Mutating an antibody Fv against a GIY-YIG domain-containing protein

The target was a GIY-YIG domain-containing protein from Alphaproteobacteria: MPIIGNKLAFTRKNIDNAPDEPGVYALYVGGHLIYYGQSKTSIRRDLRDHLAGGMGECTAIATIYDRELALKPPTRQRDLLDEYKRAYGVLPHCNAEALNK

The starting Fv, numbered sequentially along each chain, was: VH: EVQLQESGPSLVKPSQTLSLTCSVTGDSKSIGFWSWIRKFPGNKLEYMGYILDETFALYHPSLKSRISITRDTSKNQHYLQLSSVTTEDTATYYCANLSQKYWGEGTLVTVSA VL: DIVLTQSPATLSVTPGDSVSLSCRASQSVEDRLHWYQQKSHESPRLLIKYASQLESGIPSRFSGSGSGTDFTLSINSVETEDFGMYFCQQRFGDPWTFGGGTKLEIK

Computed backbone of the complex, before any changes:
């Protein structure tokens, strides 16, 4: 089950209104999903770090994001990644890049 | 340190396809995306696009019908193809990483009959 | 496309002067505005990223400020190696675009 919500422009203005809560998020470029992330503490903090390039340049190019509150963020992220891999045969590009570090 | 070098013809005739190669040396593991930028006479820069992986590239909308950016990871090379060129495509062509911290030296391509 | 307007087109200064170069965007780009230097016969060199973050290896006499639509690159006490072209670039909207440049030249 993908993240269900309204996609938002990946901007400081929108991210400053993102939840300061645990959960998961999806990052996109031109409608193309590039990354599923999770935060045990704050979606907002993690999104700010991505926007500033603090989690590498792969996700810094995102133009759209979506997010979902989650009680068990690592478990929810894993489920999202598993579903994506079943559908497309590969991980999202920036998740795959993170594993190759 | 990462080094990029463009190669290809310096003269192309109108209506032909411009084909350039970017060769990458050094530690490129931390650099995920490769892009092409060109500089026209008169110091005008244009971001042409980038390639994320073999399945996804993003192109400047004005070039979308004529441009192809591809990669060969086994050779550590990235390629630009621009079809149906005109004299307005005369420019110095650069390859760069996505953050545009690392640039090639640039190669002047002249489109002339 | 988001248009970046740089001014002045040419700025003539004596080494030791402090200068400011302007970049104005046709719509908000937040802080996703970057500055480059290009000297004759060289490739562009990234100076400032995200409006105000100094790139590693760039002298501290360079600084950037601004957000939204109005951005400034400042050079405190210009040195002779600083002469050349300066470009701003936005990475907020598709397509990514550059300004027309400011030429910094010796008076």
């Amino acid at each position: 089950m993908p993240i269900i919500g309204n996609k938002l422009a990946f901007t400081r203005k929108n991210i400053d209104n993102a939840p300061d809560e645990p959960g998961v998020y999806a990052l996109y470029v031109g409608g193309h999903l590039i990354y599923y992330g999770q935060s045990k503490t704050s979606i907002r903090r993690d999104l700010r770090d991505h926007l500033a390039g603090g989690m590498g340049e792969c996700t810094a190019i995102a133009t759209i994001y979506d997010r979902e509150l989650a009680l068990k963020p690592p478990t929810r992220q894993r489920d999202l990644l598993d579903e994506y891999k079943r559908a497309y045969g590969v991980l999202p590009h920036c998740n795959a890049e993170a594993l190759n570090k | 340190e990462v080094q990029l070098q463009e190669s290809g013809p310096s003269l192309v005739k109108p209506s032909q396809t411009l084909s350039l190669t970017c060769s990458v040396t050094g530690d490129s593991k931390s650099i995920g995306f490769w892009s092409w930028i060109r500089k026209f006479p008169g110091n005008k820069l244009e971001y042409m696009g980038y390639i994320l992986d073999e399945t996804f590239a993003l192109y400047h909308p004005s070039l979308k019908s004529r441009i192809s950016i591809t990669r060969d990871t086994s050779k550590n090379q990235h390629y630009l193809q621009l079809s149906s060129v005109t004299t307005e495509d005369t420019a110095t062509y650069y390859c760069a990483n996505l953050s545009q911290k690392y640039w090639g030296e640039g190669t002047l391509v002249t489109v002339s009959a | 496309d988001i248009v970046l307007t740089q001014s002045p087109a040419t700025l003539s200064v004596t080494p030791g002067d402090s200068v400011s170069l302007s970049c104005r965007a046709s719509q908000s780009v937040e802080d996703r505005l970057h500055w480059y230097q290009q000297k004759s016969h060289e490739s562009p060199r990234l100076l400032i990223k995200y409006a105000s973050q100094l790139e590693s290896g760039i002298p501290s006499r360079f600084s950037g400020s601004g957000s939204g639509t109005d951005f400034t690159l400042s050079i405190n006490s210009v040195e002779t190696e600083d002469f050349g072209m300066y470009f701003c670039q936005q990475r907020f909207g598709d397509p990514w675009t550059f300004g027309g440049g400011t030429k910094l030249e010796i008076k």

Every structure and binding outcome here was a computed prediction, with no experiment behind it.

Step 1. With heavy-chain L52A in place, the binder was predicted to fall far behind its parent, the best design so far. In CDR-H2, L52 had packed against target H93 and hydrogen-bonded to it through its own backbone. The variant had no reliable pose. Alanine keeps that backbone, so the missing side-chain bulk probably mattered.

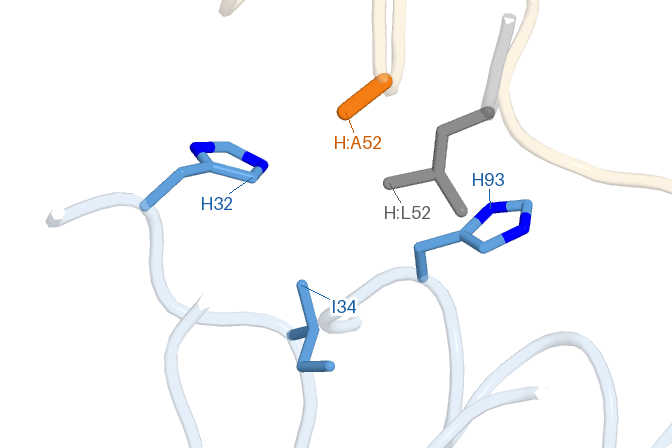
Heavy-chain L52A near target H32, I34 and H93, with the old side chain gray, the new one orange and target residues blue. Dashes in these pictures mark polar contacts in a single prediction; the text counts only contacts that most of the models share.

Step 2. The light-chain R32M variant engaged the target far less strongly than the parent in the model. From CDR-L1, R32 had rested on target L51 and hydrogen-bonded to the backbone of target L51 and A60. Methionine offers length but no side-chain donors, which may explain why no convincing complex emerged.

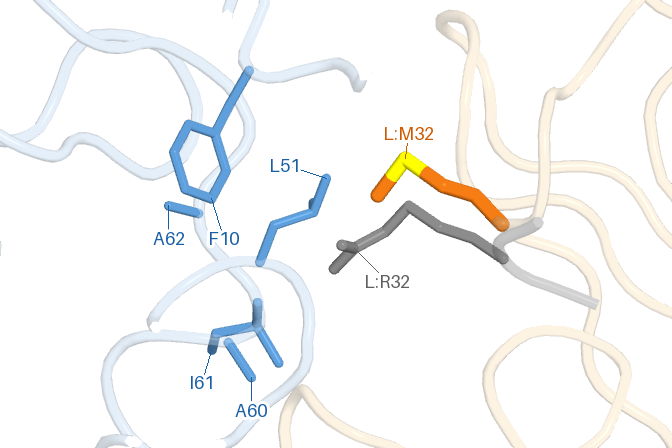
Light-chain R32M near target L51, A60 and I61.

Step 3. When heavy-chain G32N and L52Q were introduced together, predicted binding weakened sharply. G32, in CDR-H1, had only grazed target H93 and E97, while L52 had packed on that histidine. The pose became uncertain. Crowding at the glycine or polarity in place of leucine could each have been responsible.

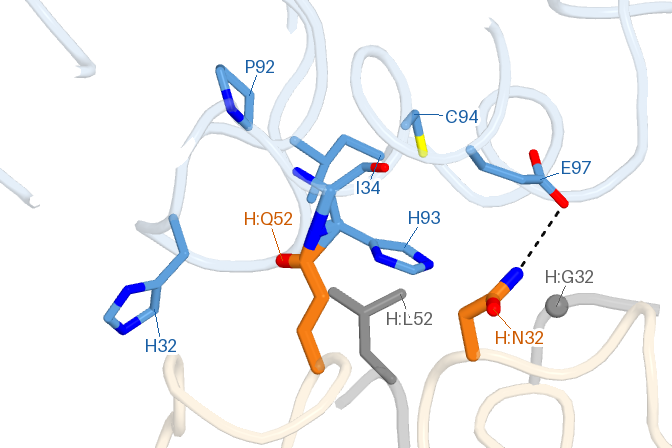
Heavy-chain G32N and L52Q near target H32, H93 and E97.

Step 4. With heavy-chain F56Q in place, computed binding fell steeply. This CDR-H2 ring had lain against target V29 and H32, both strand residues. The variant could not be placed with confidence, suggesting that a flexible amide was a poor substitute for a broad nonpolar face.

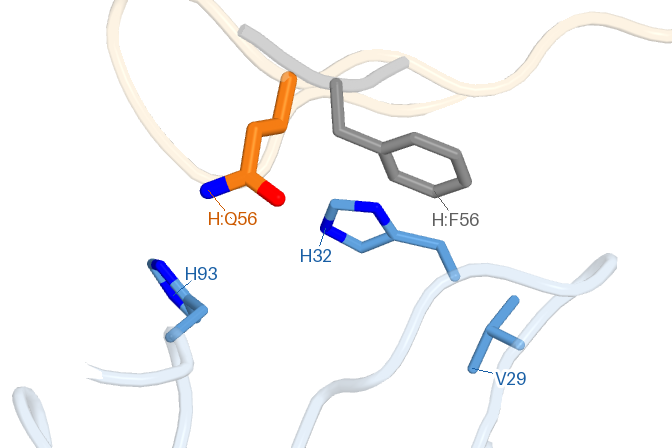
Heavy-chain F56Q, overlaid on the earlier pose, near target V29, H32 and H93.

Step 5. In our computational screen, heavy-chain K29D with light-chain R32M was predicted to weaken binding greatly. K29, in CDR-H1, had merely brushed target N100. Again there was no reliable pose. R32M had done as much alone, so we learned only that the charge reversal did not rescue it.

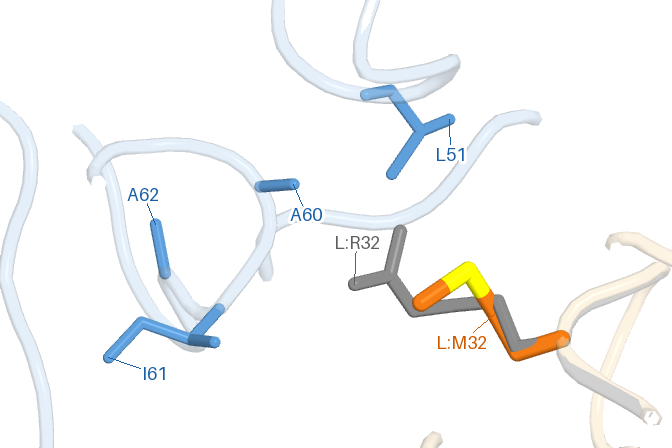
Light-chain R32M, overlaid on the earlier pose, near target L51, A60 and I61.

Step 6. With light-chain Q53R in place, the binder was predicted to outbind the parent. The CDR-L2 glutamine had made no lasting contact, whereas arginine packed on target A52 and hydrogen-bonded to its backbone. Its longer reach apparently outweighed the loss of a backbone hydrogen bond from heavy-chain S99 to target E57. This variant became the parent.

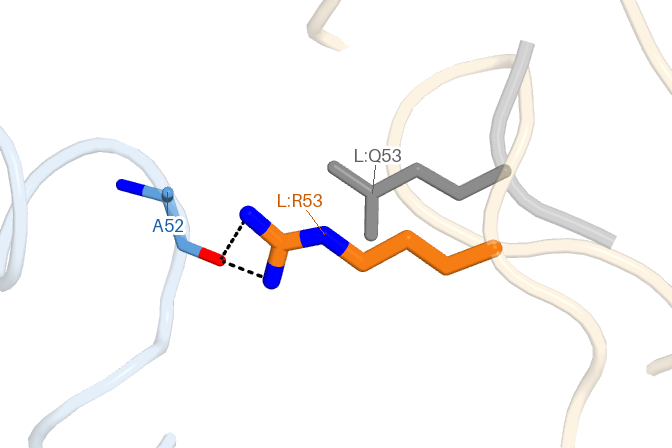
Light-chain Q53R beside target A52.

Step 7. The heavy-chain Y50T variant was modelled as engaging the target far more weakly than the parent. The CDR-H2 tyrosine had packed on target I61, and the shorter threonine lost that contact. Its neighbours rearranged too: heavy-chain L52 traded packing on target H93 for target V29, which heavy-chain F56 left. The tyrosine probably helped seat the whole loop.

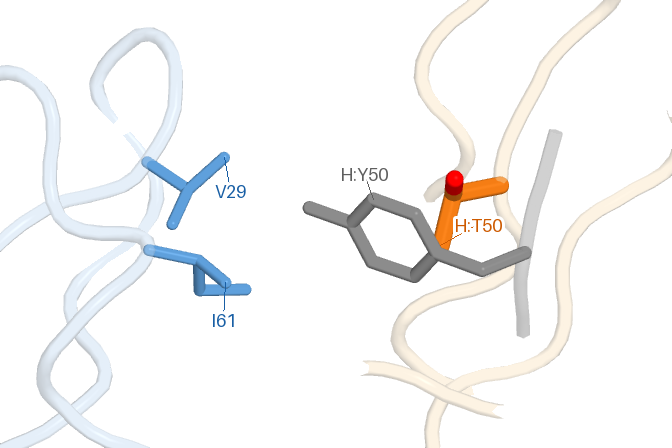
Heavy-chain Y50T near target V29 and I61.

Step 8. When light-chain E30D was introduced, predicted binding stayed about the same. In CDR-L1, E30 had packed on target T11 and R12 and hydrogen-bonded to the backbone of target R12 and K13. Aspartate kept only the R12 contacts, which apparently sufficed. The parent was retained.

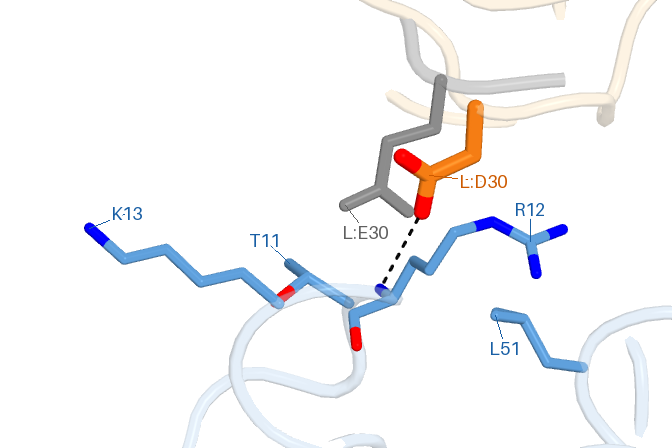
Light-chain E30D near target T11, R12 and K13.

Step 9. With light-chain F92H in place, computed binding fell. The CDR-L3 phenylalanine had packed on target T11, but the smaller, more polar histidine found no steady partner. Light-chain E30 also lost its hold on target T11 and K13, and light-chain D31 its salt bridge to target R12. The phenyl ring may have steadied this whole edge.

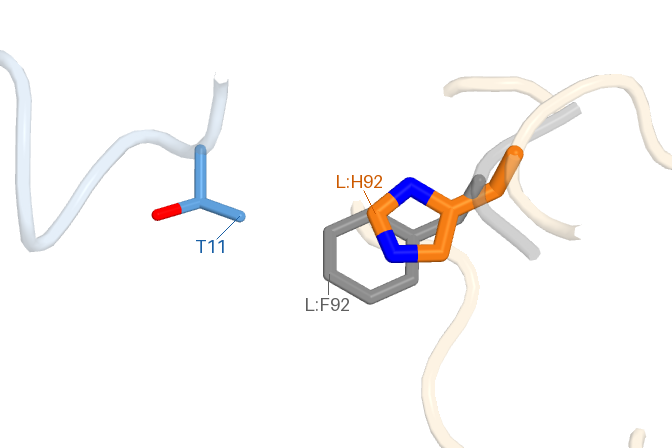
Light-chain F92H beside target T11.

Step 10. Heavy-chain S30N with light-chain E30Q was predicted to weaken binding severely. S30, in CDR-H1, had only skimmed target E97, and the variant gave no trustworthy pose. Since aspartate had been tolerated at light-chain 30, losing the negative charge was a plausible cause, but the mutations were not tested separately.

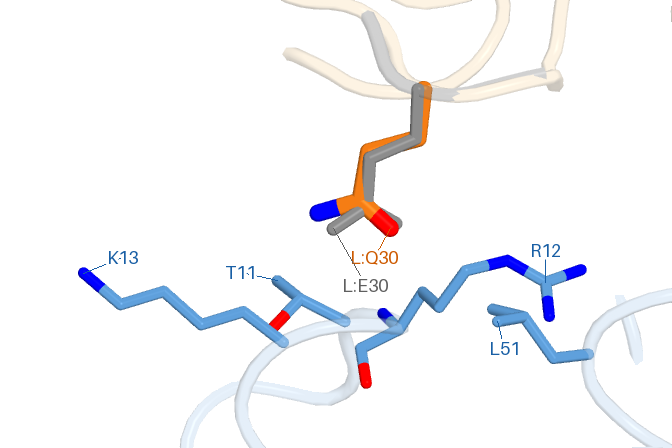
Light-chain E30Q, overlaid on the earlier pose, near target T11, R12 and K13.

Step 11. With heavy-chain E54D in place, the binder was predicted to underperform the parent. Neither acid at this CDR-H2 position made steady contact with the target, so the contacts did not explain the decline.

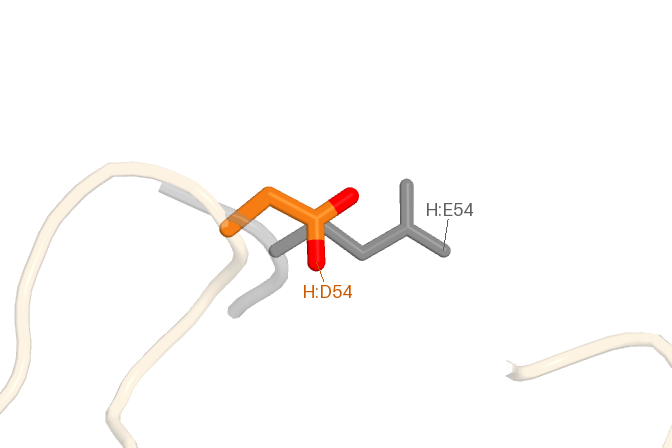
Heavy-chain E54D, with no target residue close enough to be drawn.

Step 12. The heavy-chain F33I variant engaged the target more strongly than the parent in the model. The CDR-H1 phenylalanine had packed on target C58 and H93, and isoleucine kept only H93. The salt bridge from light-chain D31 to target R12 also disappeared. These losses could not explain a gain, though a smaller side chain may have fitted more comfortably. This variant became the parent.

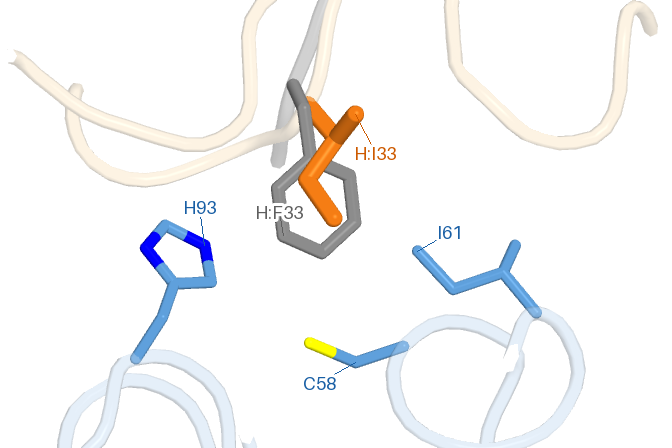
Heavy-chain F33I near target C58, I61 and H93.

Step 13. When light-chain F92H was introduced into this new parent, predicted binding weakened again. Packing on target T11 vanished, as did the hydrogen bond from light-chain E30 to the backbone of target K13. The salt bridge was already absent this time, which pointed to these shared losses as the likelier cause.

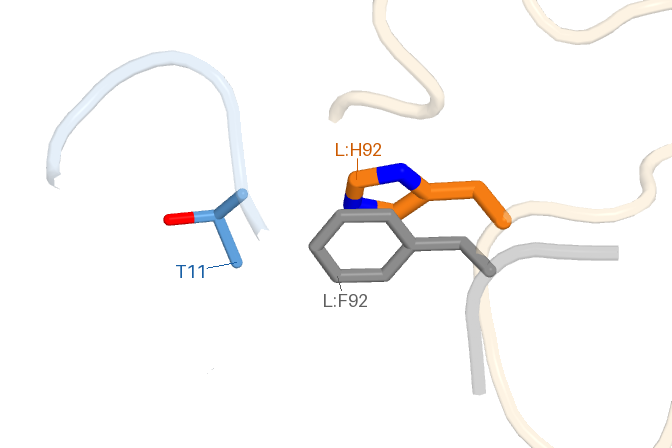
Light-chain F92H beside target T11.

Step 14. With heavy-chain I33V and light-chain P95V in place, computed binding rose. Heavy-chain V33 only grazed target H93, and neither residue at light-chain 95, in CDR-L3, made lasting contact. The gains appeared elsewhere: heavy-chain F56 packed on target G30, light-chain D94 hydrogen-bonded to that glycine's backbone, and heavy-chain S99 hydrogen-bonded to target E57. Removing proline may have freed the neighbouring aspartate, though this step alone could not assign credit. Both mutations were carried forward.

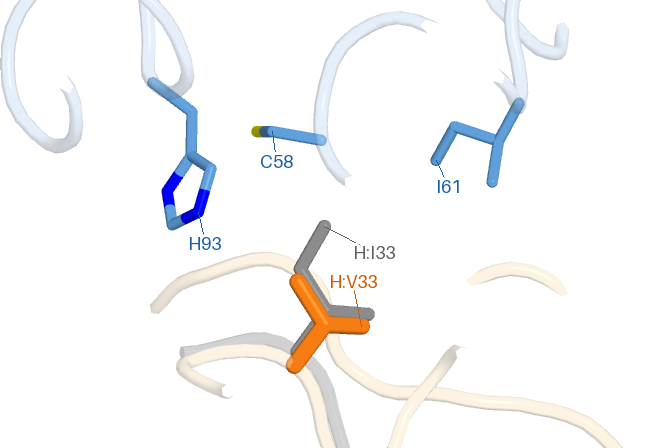
Heavy-chain I33V near target C58, I61 and H93.

Step 15. Heavy-chain S30D with F56G was predicted to weaken binding drastically. D30 just brushed target K101, where serine had had no steady partner. Glycine gave up the ring's packing on target V29, G30 and H32, keeping only a faint touch on H32. Given step 4, the missing ring was the likelier cause, although S30D may have contributed.

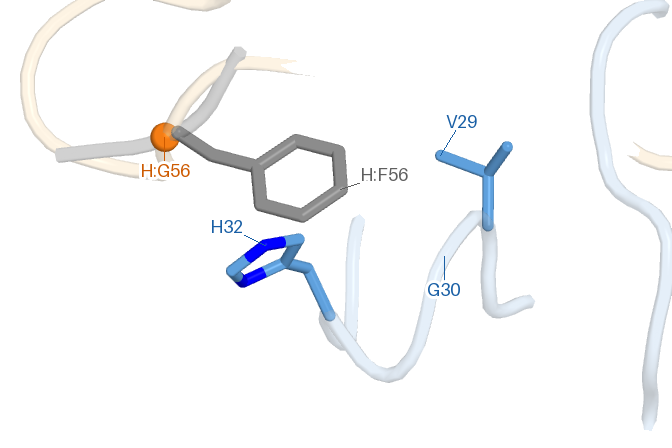
Heavy-chain F56G near target V29, G30 and H32.

Step 16. With heavy-chain T55G and light-chain R53T in place, the binder was predicted to trail the parent by a wide margin. Light-chain T53 lost arginine's hold on target A52. In CDR-H2, the glycine lost a slight contact with target H32, and heavy-chain F56 left target V29 and G30. New hydrogen bonds from heavy-chain E54 to target H32 and H93 apparently did not compensate. Either mutation could have done the damage.

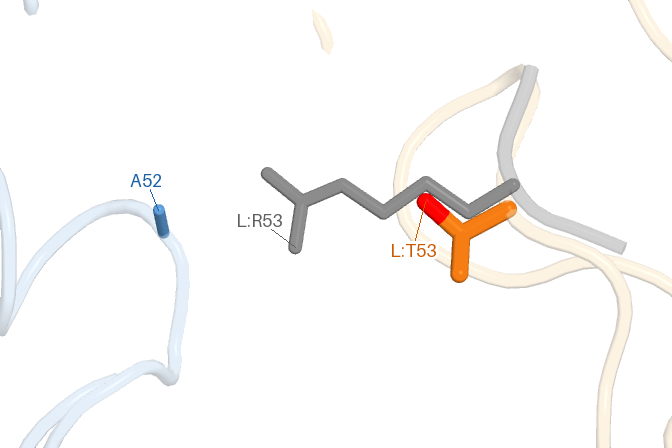
Light-chain R53T beside target A52.

Step 17. The heavy-chain V33I variant engaged the target about as strongly as the parent in the model. Isoleucine restored packing on target H93 without clear benefit, so valine stayed. Because this undid only one mutation from step 14, it suggested that light-chain P95V had supplied that gain.

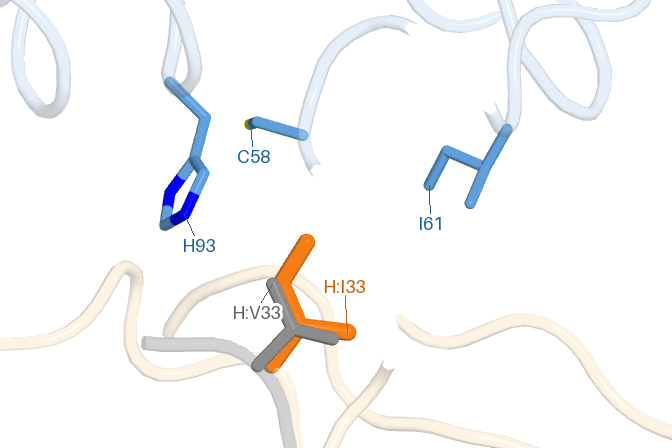
Heavy-chain V33I near target C58, I61 and H93.

The best design overall came from step 14 and carried heavy-chain F33V with light-chain Q53R and P95V. It had a confident modelled interface and was predicted to bind far better than the starting Fv.

Its sequence was: VH: EVQLQESGPSLVKPSQTLSLTCSVTGDSKSIGVWSWIRKFPGNKLEYMGYILDETFALYHPSLKSRISITRDTSKNQHYLQLSSVTTEDTATYYCANLSQKYWGEGTLVTVSA VL: DIVLTQSPATLSVTPGDSVSLSCRASQSVEDRLHWYQQKSHESPRLLIKYASRLESGIPSRFSGSGSGTDFTLSINSVETEDFGMYFCQQRFGDVWTFGGGTKLEIK

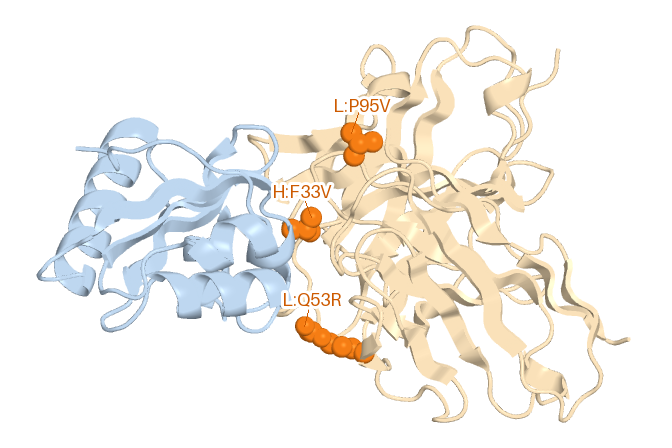
The final complex, with the target pale blue, the binder pale orange and side chains that differ from the start as orange spheres.

So what did this target want? On the heavy chain, the predictions favored large, nonpolar or aromatic side chains in CDR-H2: Y50 on target I61, L52 on target H93, and F56 across target V29, G30 and H32. At heavy-chain 33, they preferred isoleucine or valine to phenylalanine.

On the light chain, they favored side chains that could hydrogen-bond to the target's backbone: arginines at 32 and 53 for target L51 and A52, and either acid at 30 for target R12. They also favored phenylalanine at light-chain 92 against target T11, and valine over proline at light-chain 95, beside the D94 that reached target G30 and T63.

The predictions argued against shrinking the CDR-H2 anchors or making them polar, removing the light-chain arginines, and putting histidine at light-chain 92. Even a conservative change without steady target contact, heavy-chain E54D, carried a predicted cost.